Tuning a minibinder against a bacterial threonylcarbamoyladenine synthase

The starting design is a 68-residue minibinder that lays a strand and two helices against a mostly helical patch of bacterial N(6)-L-threonylcarbamoyladenine synthase. Nothing here has been assayed: every structure and every effect on binding is a model's prediction.

The target sequence is: MKILAVDTAINSCSVALVGFPEMLSSEKKTSRGTPFAETTIVTRETHSKHLMEMIQTVMKMSGLTVSEVDGFAVAKGPGSFTGLRIGISTVKGLASASGKPFAGISNLDALASQFSFSSYPICVLLDAHKGEVYTSCYRFEHGLLKKETTDQVLSPDQAVSNISEPYLFVGAGAYLYKNVITNKMGEYAHFAPTCFNILRASTVACLAMERFGNNDTDDLATFVPHYIRKSDAELNFGKKSKS

The starting binder is: MFELYFEDEEQLEFIASLLDISKKEFLKKLAKLELKYLKKQGKKPKKVKFKITIDGKEEEFEIYVDEL

Computed backbone of the complex, before any changes:
């Protein structure tokens, strides 16, 4: 199974092609693949030309055509309307025209899953601008990611107000508001190294691969981005409504 | 209803080129997907409509089912 995945949701753009290398063919691989090629850039603004170049590069370096891809995945949010639209429209277009499986993956869930080695519970913080963060909290139980809160938009102070034990804070929002978090939590606040705070499209692909292995796909005709903040949803609303 | 949003025509043409199909064939595949959606609702349309927004400008496409 070969998955092309894209993330354009917030402050990075990432493209990955994930599959099972032939050298590992002797073992059953049920839930995990390896990136054949991956590219990631940190940018405040993602443009369709950047994404197009990155997809071409990943496909060329992998030696595969898009017709050889078995499924498509995209980071569905939370994130900005502009960033989400670029990635989602590209991946929806590819999946729709190829008739291949499609999955939208939560940015919060995906970034948390990159920290399976943590013994602390995990709080993901992504920059939502306006002094706020997109956030949810998780822990690994028996090697499985358990989501403990709903996805929310909060101030950094509110996001940590109910935490009374040591936590690992991950994401660019954790770094951005490190002083606020540390002032409130002291020695209970642990921070992921900054180089790990970038969501990789290979993680999005791996989570989609698990879903596709269980016949769990999103319906392309009804799929919508994950908007948490009402203002983000209202930018889409203007396309369909007069009242 | 099925909708797509592109920054420009180049993005649409790029997707078609990755799939090794024409723009016309790409639009037919989108119409087939919308037809599948309408059939799930119990409808039997003779033509299918869908929307593509390019650079903030909305365009509506209409394809007869017998052309698919």
């Amino acid at each position: 199974m070969k998955i092309l995945a894209v993330d354009t949701a917030i402050n990075s753009c990432s493209v990955a092609l994930v599959g099972f290398p032939e050298m590992l063919s002797s073992e059953k691989k049920t839930s995990r693949g390896t990136p054949f090629a991956e590219t990631t850039i940190v940018t405040r603004e993602t443009h369709s030309k950047h994404l197009m170049e990155m997809i071409q590069t990943v496909m060329k370096m992998s030696g595969l055509t898009v017709s050889e891809v078995d499924g498509f995945a995209v980071a569905k949010g939370p994130g900005s309307f502009t960033g989400l639209r670029i990635g989602i429209s590209t991946v929806k277009g590819l999946a729709s025209a190829s008739g291949k499986p499609f999955a939208g993956i939560s940015n919060l869930d995906a970034l948390a899953s990159q920290f399976s080695f943590s013994s602390y519970p995990i709080c993901v913080l992504l920059d939502a601008h306006k002094g706020e963060v997109y956030t949810s909290c998780y822990r690994f139980e028996h090697g499985l990611l358990k989501k403990e809160t709903t996805d929310q938009v909060l101030s950094p102070d509110q996001a940590v107000s109910n935490i009374s034990e040591p936590y690992l804070f991950v994401g660019a929002g954790a770094y951005l508001y490190k002083n606020v978090i540390t002032n409130k939590m002291g020695e209970y606040a642990h921070f992921a190294p900054t180089c790990f705070n970038i969501l990789r499209a290979s993680t999005v692909a791996c989570l989609a691969m698990e879903r596709f292995g269980n016949n769990d796909t999103d319906d392309l005709a009804t799929f919508v981005p994950h908007y948490i903040r009402k203002s983000d949803a209202e930018l889409n609303f203007g396309k369909k409504s007069k009242s | 209803m099925f909708e797509l949003y592109f920054e420009d025509e180049e993005q649409l043409e790029f997707i078609a080129s990755l799939l090794d199909i024409s723009k016309k064939e790409f639009l037919k595949k989108l119409a087939k997907l919308e037809l599948k959606y309408l059939k799930k609702q119990g409808k039997k349309p003779k033509k299918v409509k869908f929307k593509i927004t390019i650079d903030g400008k909305e365009e509506e496409f209409e394809i007869y089912v017998d052309e698919l």

The binder's first strand runs along the target's Arg85, Ser89 and Lys92. Its first helix sets Phe14, Ile15, Leu18 and Leu19 against a largely hydrophobic surface that includes the target's Met52, Ile55, Val66 and Leu94. Its second helix crosses the target's Gly93 and Ala97 and reaches the loop from Asp219 to Thr222. Each step mutates the binder, working from the best design so far.

We begin with Leu18Met, which is predicted to leave affinity about unchanged. Leucine in this first-helix position touches the target's Val66 and Leu94. The more flexible methionine keeps only Val66, while the binder's Leu19 picks up Val66 and Ser98, perhaps compensating. Leucine stays.

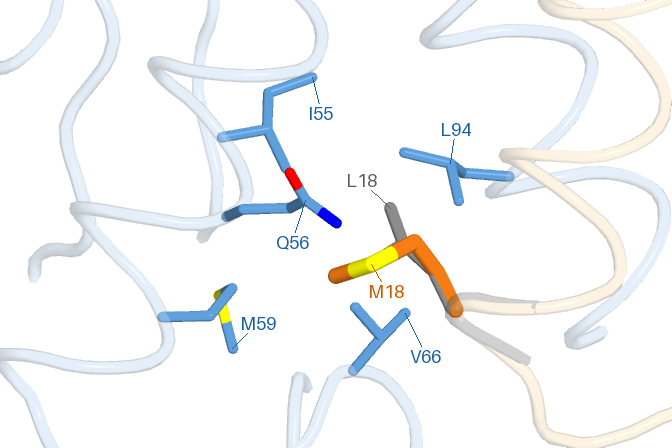
Leu18Met, with the old side chain in gray, the new one in orange, and the target's Ile55, Gln56, Met59, Val66 and Leu94 in blue. Only one of the repeated predictions is pictured each time, with dashes for its possible hydrogen bonds; the text goes by what most predictions agree on, which may be fewer bonds.

With Leu18Arg and Phe26Tyr together, computed affinity roughly equals that of the best design so far. Arginine still reaches the target's Val66, presumably with the hydrocarbon part of its side chain. On the second helix, Phe26 lies over the target's Gly93 and Ala97; tyrosine keeps Ala97 and hydrogen-bonds to the Gly93 backbone. Neither mutation is kept.

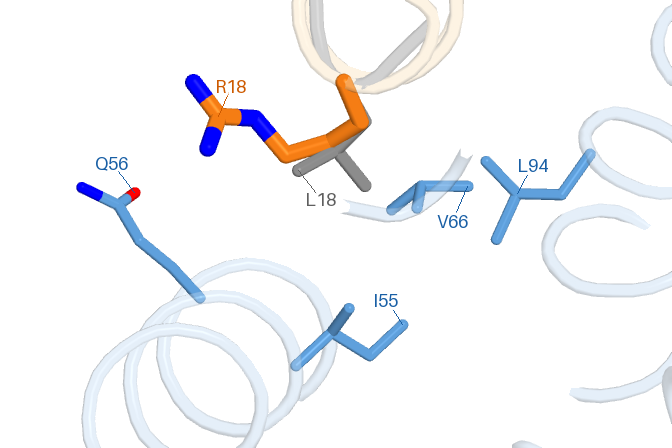
Leu18Arg beside the target's Ile55, Gln56, Val66 and Leu94.

The binder bearing Leu18Val is expected to stick about as well as the best design so far. The shorter side chain holds the target's Val66 and gives up Leu94, and the binder's Leu19 again moves in on Val66. Position 18 seems accommodating, but there is no reason to switch.

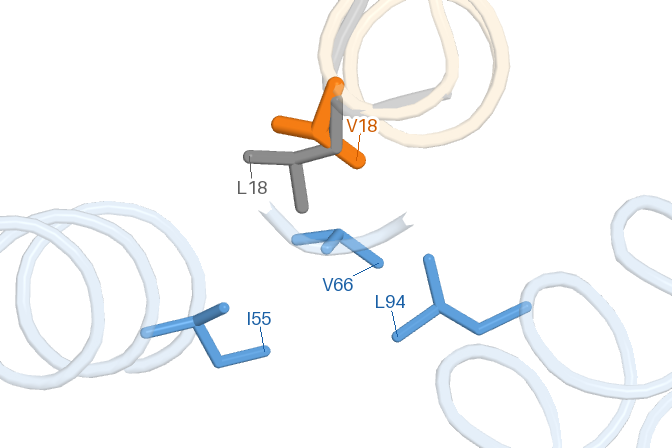
Leu18Val near the target's Ile55, Val66 and Leu94.

The next step pairs Leu18Tyr with Phe26Ala, and the model flags a large loss of affinity. It cannot place the binder reliably, so there are no new contacts to read. Tyrosine may crowd the target's Val66 and Leu94, or alanine may leave a gap over Gly93 and Ala97. The pair cannot separate these explanations, and both mutations are dropped.

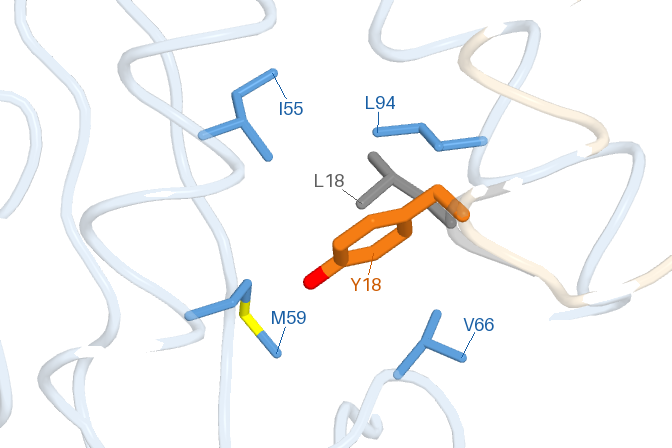
Leu18Tyr with the target's Ile55, Met59, Val66 and Leu94.

Tyr5Val with Glu10Asp gives a predicted affinity level with the best design so far. On the strand, Tyr5 rests against the target's Arg85 and makes a backbone hydrogen bond to Ser89, whereas valine only grazes them. In the first helix, shortening Glu10 loosens its contact with the target's Met52. The contacts don't explain why this costs so little. Neither mutation is adopted.

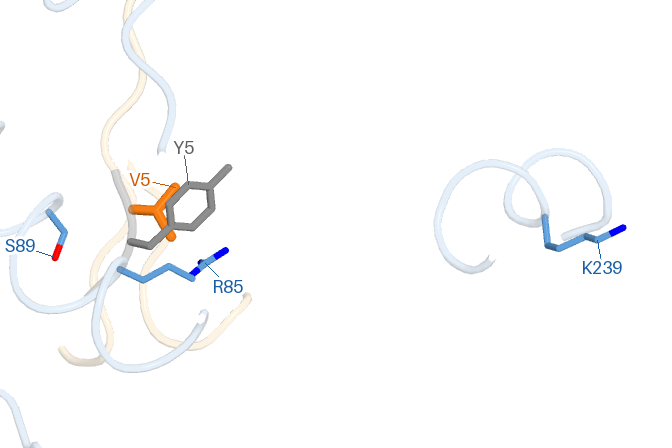
Tyr5Val alongside the target's Arg85, Ser89 and Lys239.

Carrying Phe6Asn, the binder should hold on about as well as before, according to the model. The strand's phenylalanine touches the target's Ser89, while the small, polar asparagine finds no lasting partner. The binder's Glu7 trades its hydrogen bonds with Ser48 for a salt bridge to Arg85, and its Gln11 bonds to Ser89, which may offset the loss. Phenylalanine remains.

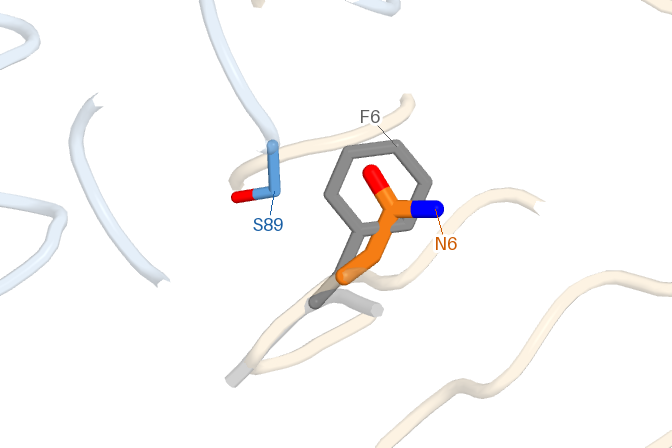
Phe6Asn next to the target's Ser89.

Tyr5Trp and Ile15Val together register as a predicted gain in affinity. Tryptophan preserves the backbone bond to the target's Ser89 and rests its broader ring on Phe81 instead of Arg85. Valine, in the first helix, covers the same Thr90, Gly93 and Leu94 as isoleucine. The binder's Glu3 also gains a backbone bond to the target's Lys92, and its Leu4 reaches Gly93. The strand may be seating more closely, though neither mutation can be credited alone. Both carry forward.

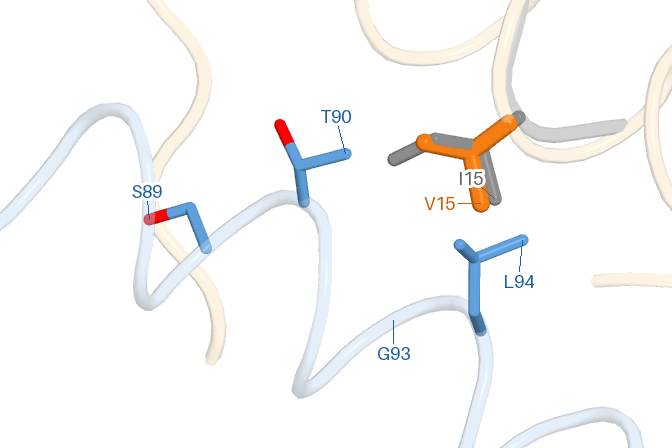
Ile15Val against the target's Ser89, Thr90, Gly93 and Leu94.

The modelled affinity of Glu10Lys with Phe26Tyr matches that of the best design so far. Glu10 by now forms a salt bridge with the target's Lys49; lysine gives that up and only brushes Met52. Tyr26 covers the target's Gly93 and Ala97 and again bonds to the Gly93 backbone. Either the salt bridge matters little or the two effects cancel. Both mutations are set aside.

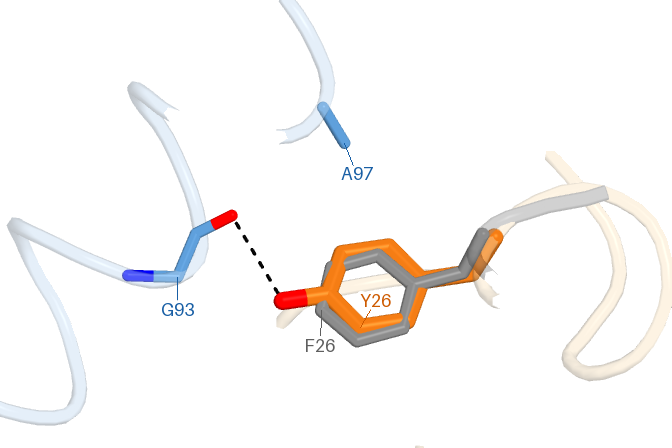
Phe26Tyr over the target's Gly93 and Ala97.

With Phe14Val, the binder is predicted to stick about equally well. Valine keeps the target's Met52 and Gln56 but falls short of Ile55, and the binder's Glu10 loses its salt bridge. Its Gln11 and Leu19 gain contacts with Met52 and Ala97, respectively. A ring appears optional at this first-helix position, though Phe14 stays.

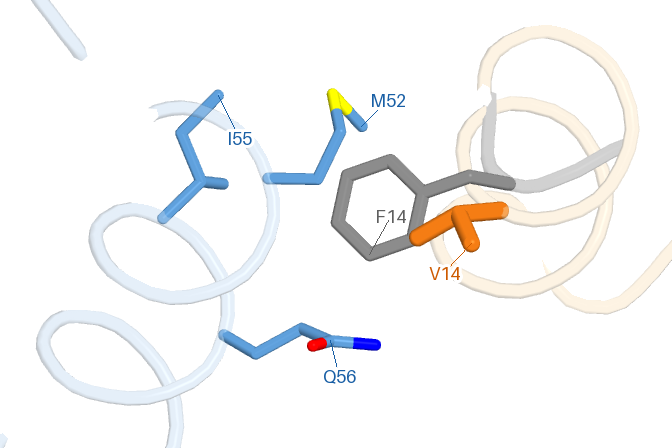
Phe14Val facing the target's Met52, Ile55 and Gln56.

Phe26His draws a flag for a large predicted drop in affinity. Histidine makes only glancing contact with the target's Gly93 and Ala97, and the binder shifts, with its Leu4 leaving Gly93 and its Leu18 losing a contact it had acquired with Ile55. Glycine and alanine leave a shallow, nonpolar surface, which a smaller, more polar ring probably covers poorly. The mutation is discarded.

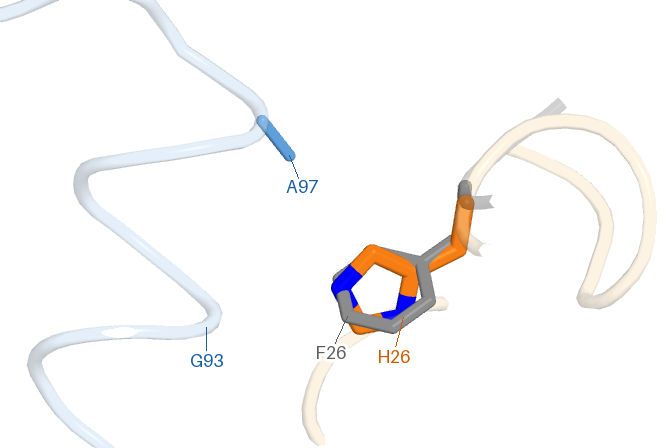
Phe26His above the target's Gly93 and Ala97.

Lys36Glu and Lys40Arg, both on the second helix, give a computed affinity exceeding that of the best design so far. Position 36 has no persistent target contact either way. Lys40 paired with the target's Asp219 at the start but no longer does so reliably, and arginine restores the salt bridge. Its broad guanidinium group suits a carboxylate, although Glu36 could also contribute, perhaps by steadying the helix. Both are kept.

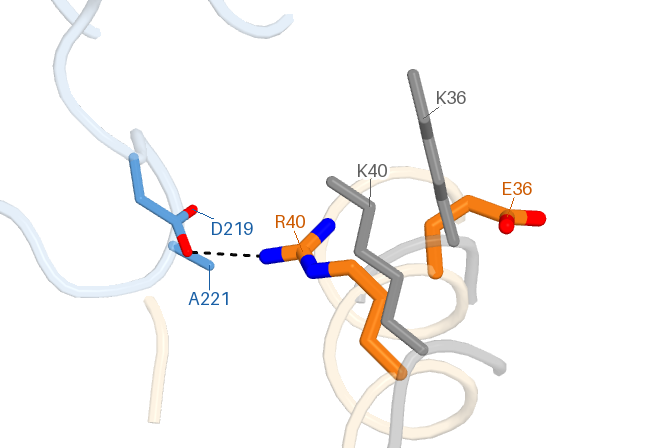
Lys40Arg and Lys36Glu, with the target's Asp219 and Ala221.

The binder with Lys29Arg is expected to grip more tightly than the best design so far. Lysine on the second helix simply leans against the target's Ala97. Arginine keeps that contact and adds a hydrogen bond to the Ala97 backbone, while the binder's Leu19 also reaches Ala97. The guanidinium's extra reach and hydrogen-bond donors plausibly explain the gain, and Arg29 carries forward.

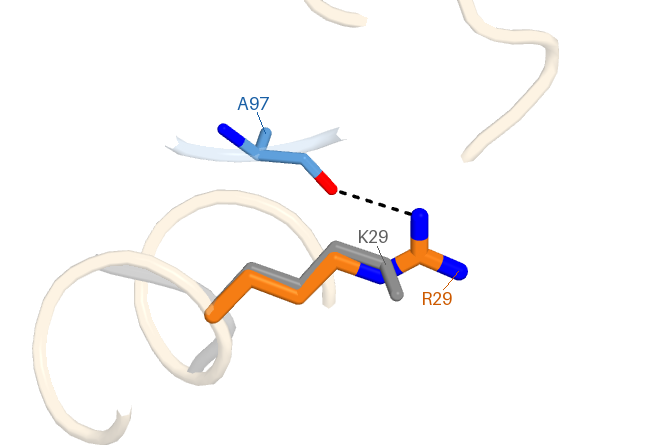
Lys29Arg beside the target's Ala97.

For Phe26Met with Leu30His, the prediction is a steep fall in affinity. Histidine hydrogen-bonds to the target's Ser96, which leucine only skimmed, but methionine has little hold on Gly93 and Ala97. The binder's Leu4 loses Ser89 and its Leu18 loses Ile55. The resemblance to Phe26His points toward the missing phenyl ring, though His30 may share the blame. Neither is retained.

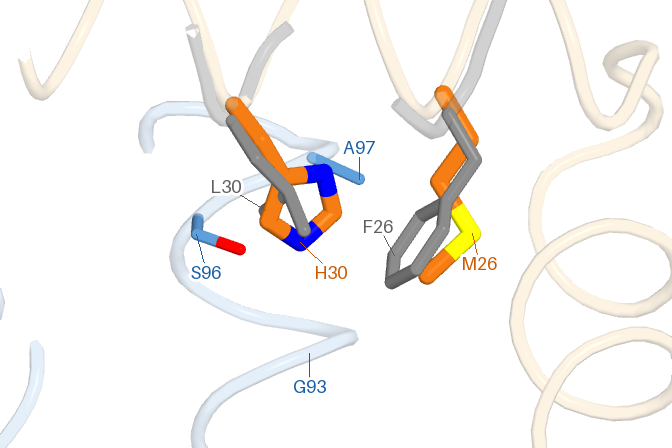
Phe26Met and Leu30His near the target's Gly93, Ser96 and Ala97.

Leu33Val lifts predicted affinity above that of the best design so far. Both side chains reach from the second helix to the target's Ser96, Leu220 and Ala221, so the contacts don't explain the improvement. The compact valine may simply fit more comfortably. It is kept.

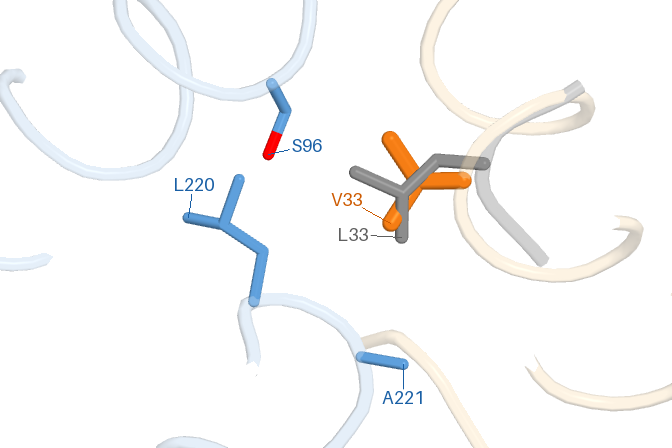
Leu33Val among the target's Ser96, Leu220 and Ala221.

Given Leu18Met on this newer background, the binder is modelled to stick about as well as without it. Leucine now spans the target's Ile55, Val66 and Leu94. Methionine keeps just Val66, with the binder's Leu19 once more joining it there. Leucine stays.

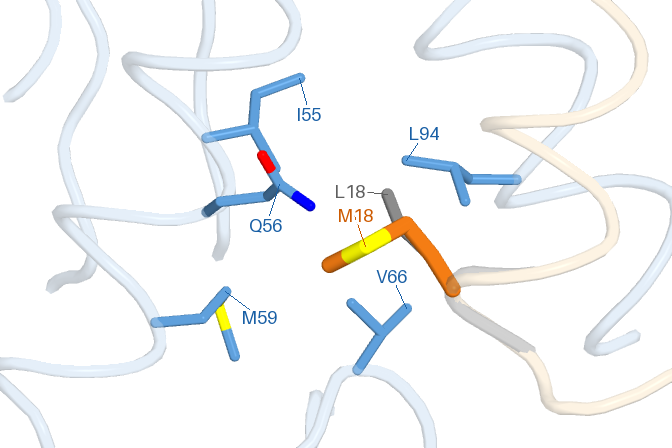
Leu18Met with the target's Ile55, Gln56, Met59, Val66 and Leu94.

The best design overall carries Tyr5Trp, Ile15Val, Lys29Arg, Leu33Val, Lys36Glu and Lys40Arg. It is predicted to bind far better than the start, with a confidently modelled interface in which Trp5 now lies against the target's Arg85, Val224 and Pro225.

Its sequence is: MFELWFEDEEQLEFVASLLDISKKEFLKRLAKVELEYLKRQGKKPKKVKFKITIDGKEEEFEIYVDEL

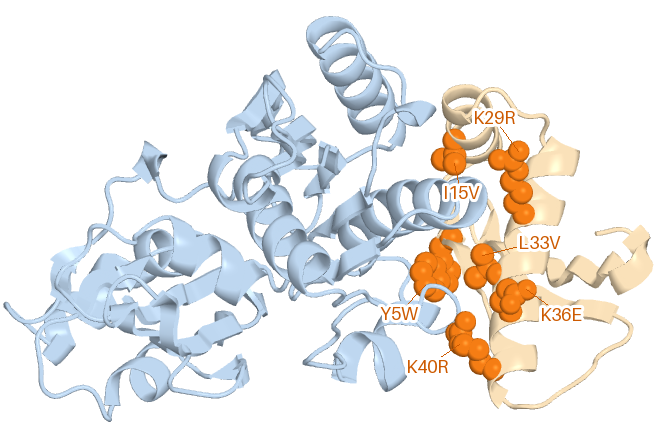
The final complex, with the target in pale blue, the binder in pale orange, and side chains that differ from the start as orange spheres.

The predictions favor a binder that covers the target's helix from Ser89 to Ala97 closely. The clearest preference is for a phenyl ring at binder position 26, over Gly93 and Ala97: phenylalanine serves, and tyrosine appears tolerated. Avoid histidine there, and be wary of methionine and alanine, each of which fared badly alongside another mutation. Nearby, the predictions favor arginine at 29 for the target's Ala97 backbone and a compact valine at 33 against Ser96, Leu220 and Ala221.

Two combinations are favored as pairs: Trp5 with Val15, accompanying the strand's backbone bonds to the target's Ser89 and Lys92, and Glu36 with Arg40, which reaches the target's Asp219. Binder positions 6, 10, 14 and 18 look more forgiving, although tyrosine at 18 remains suspect. Leucine or phenylalanine at 18 and 14, respectively, covers the target's hydrophobic patch around Ile55, and none of the substitutions tried there is predicted to do better.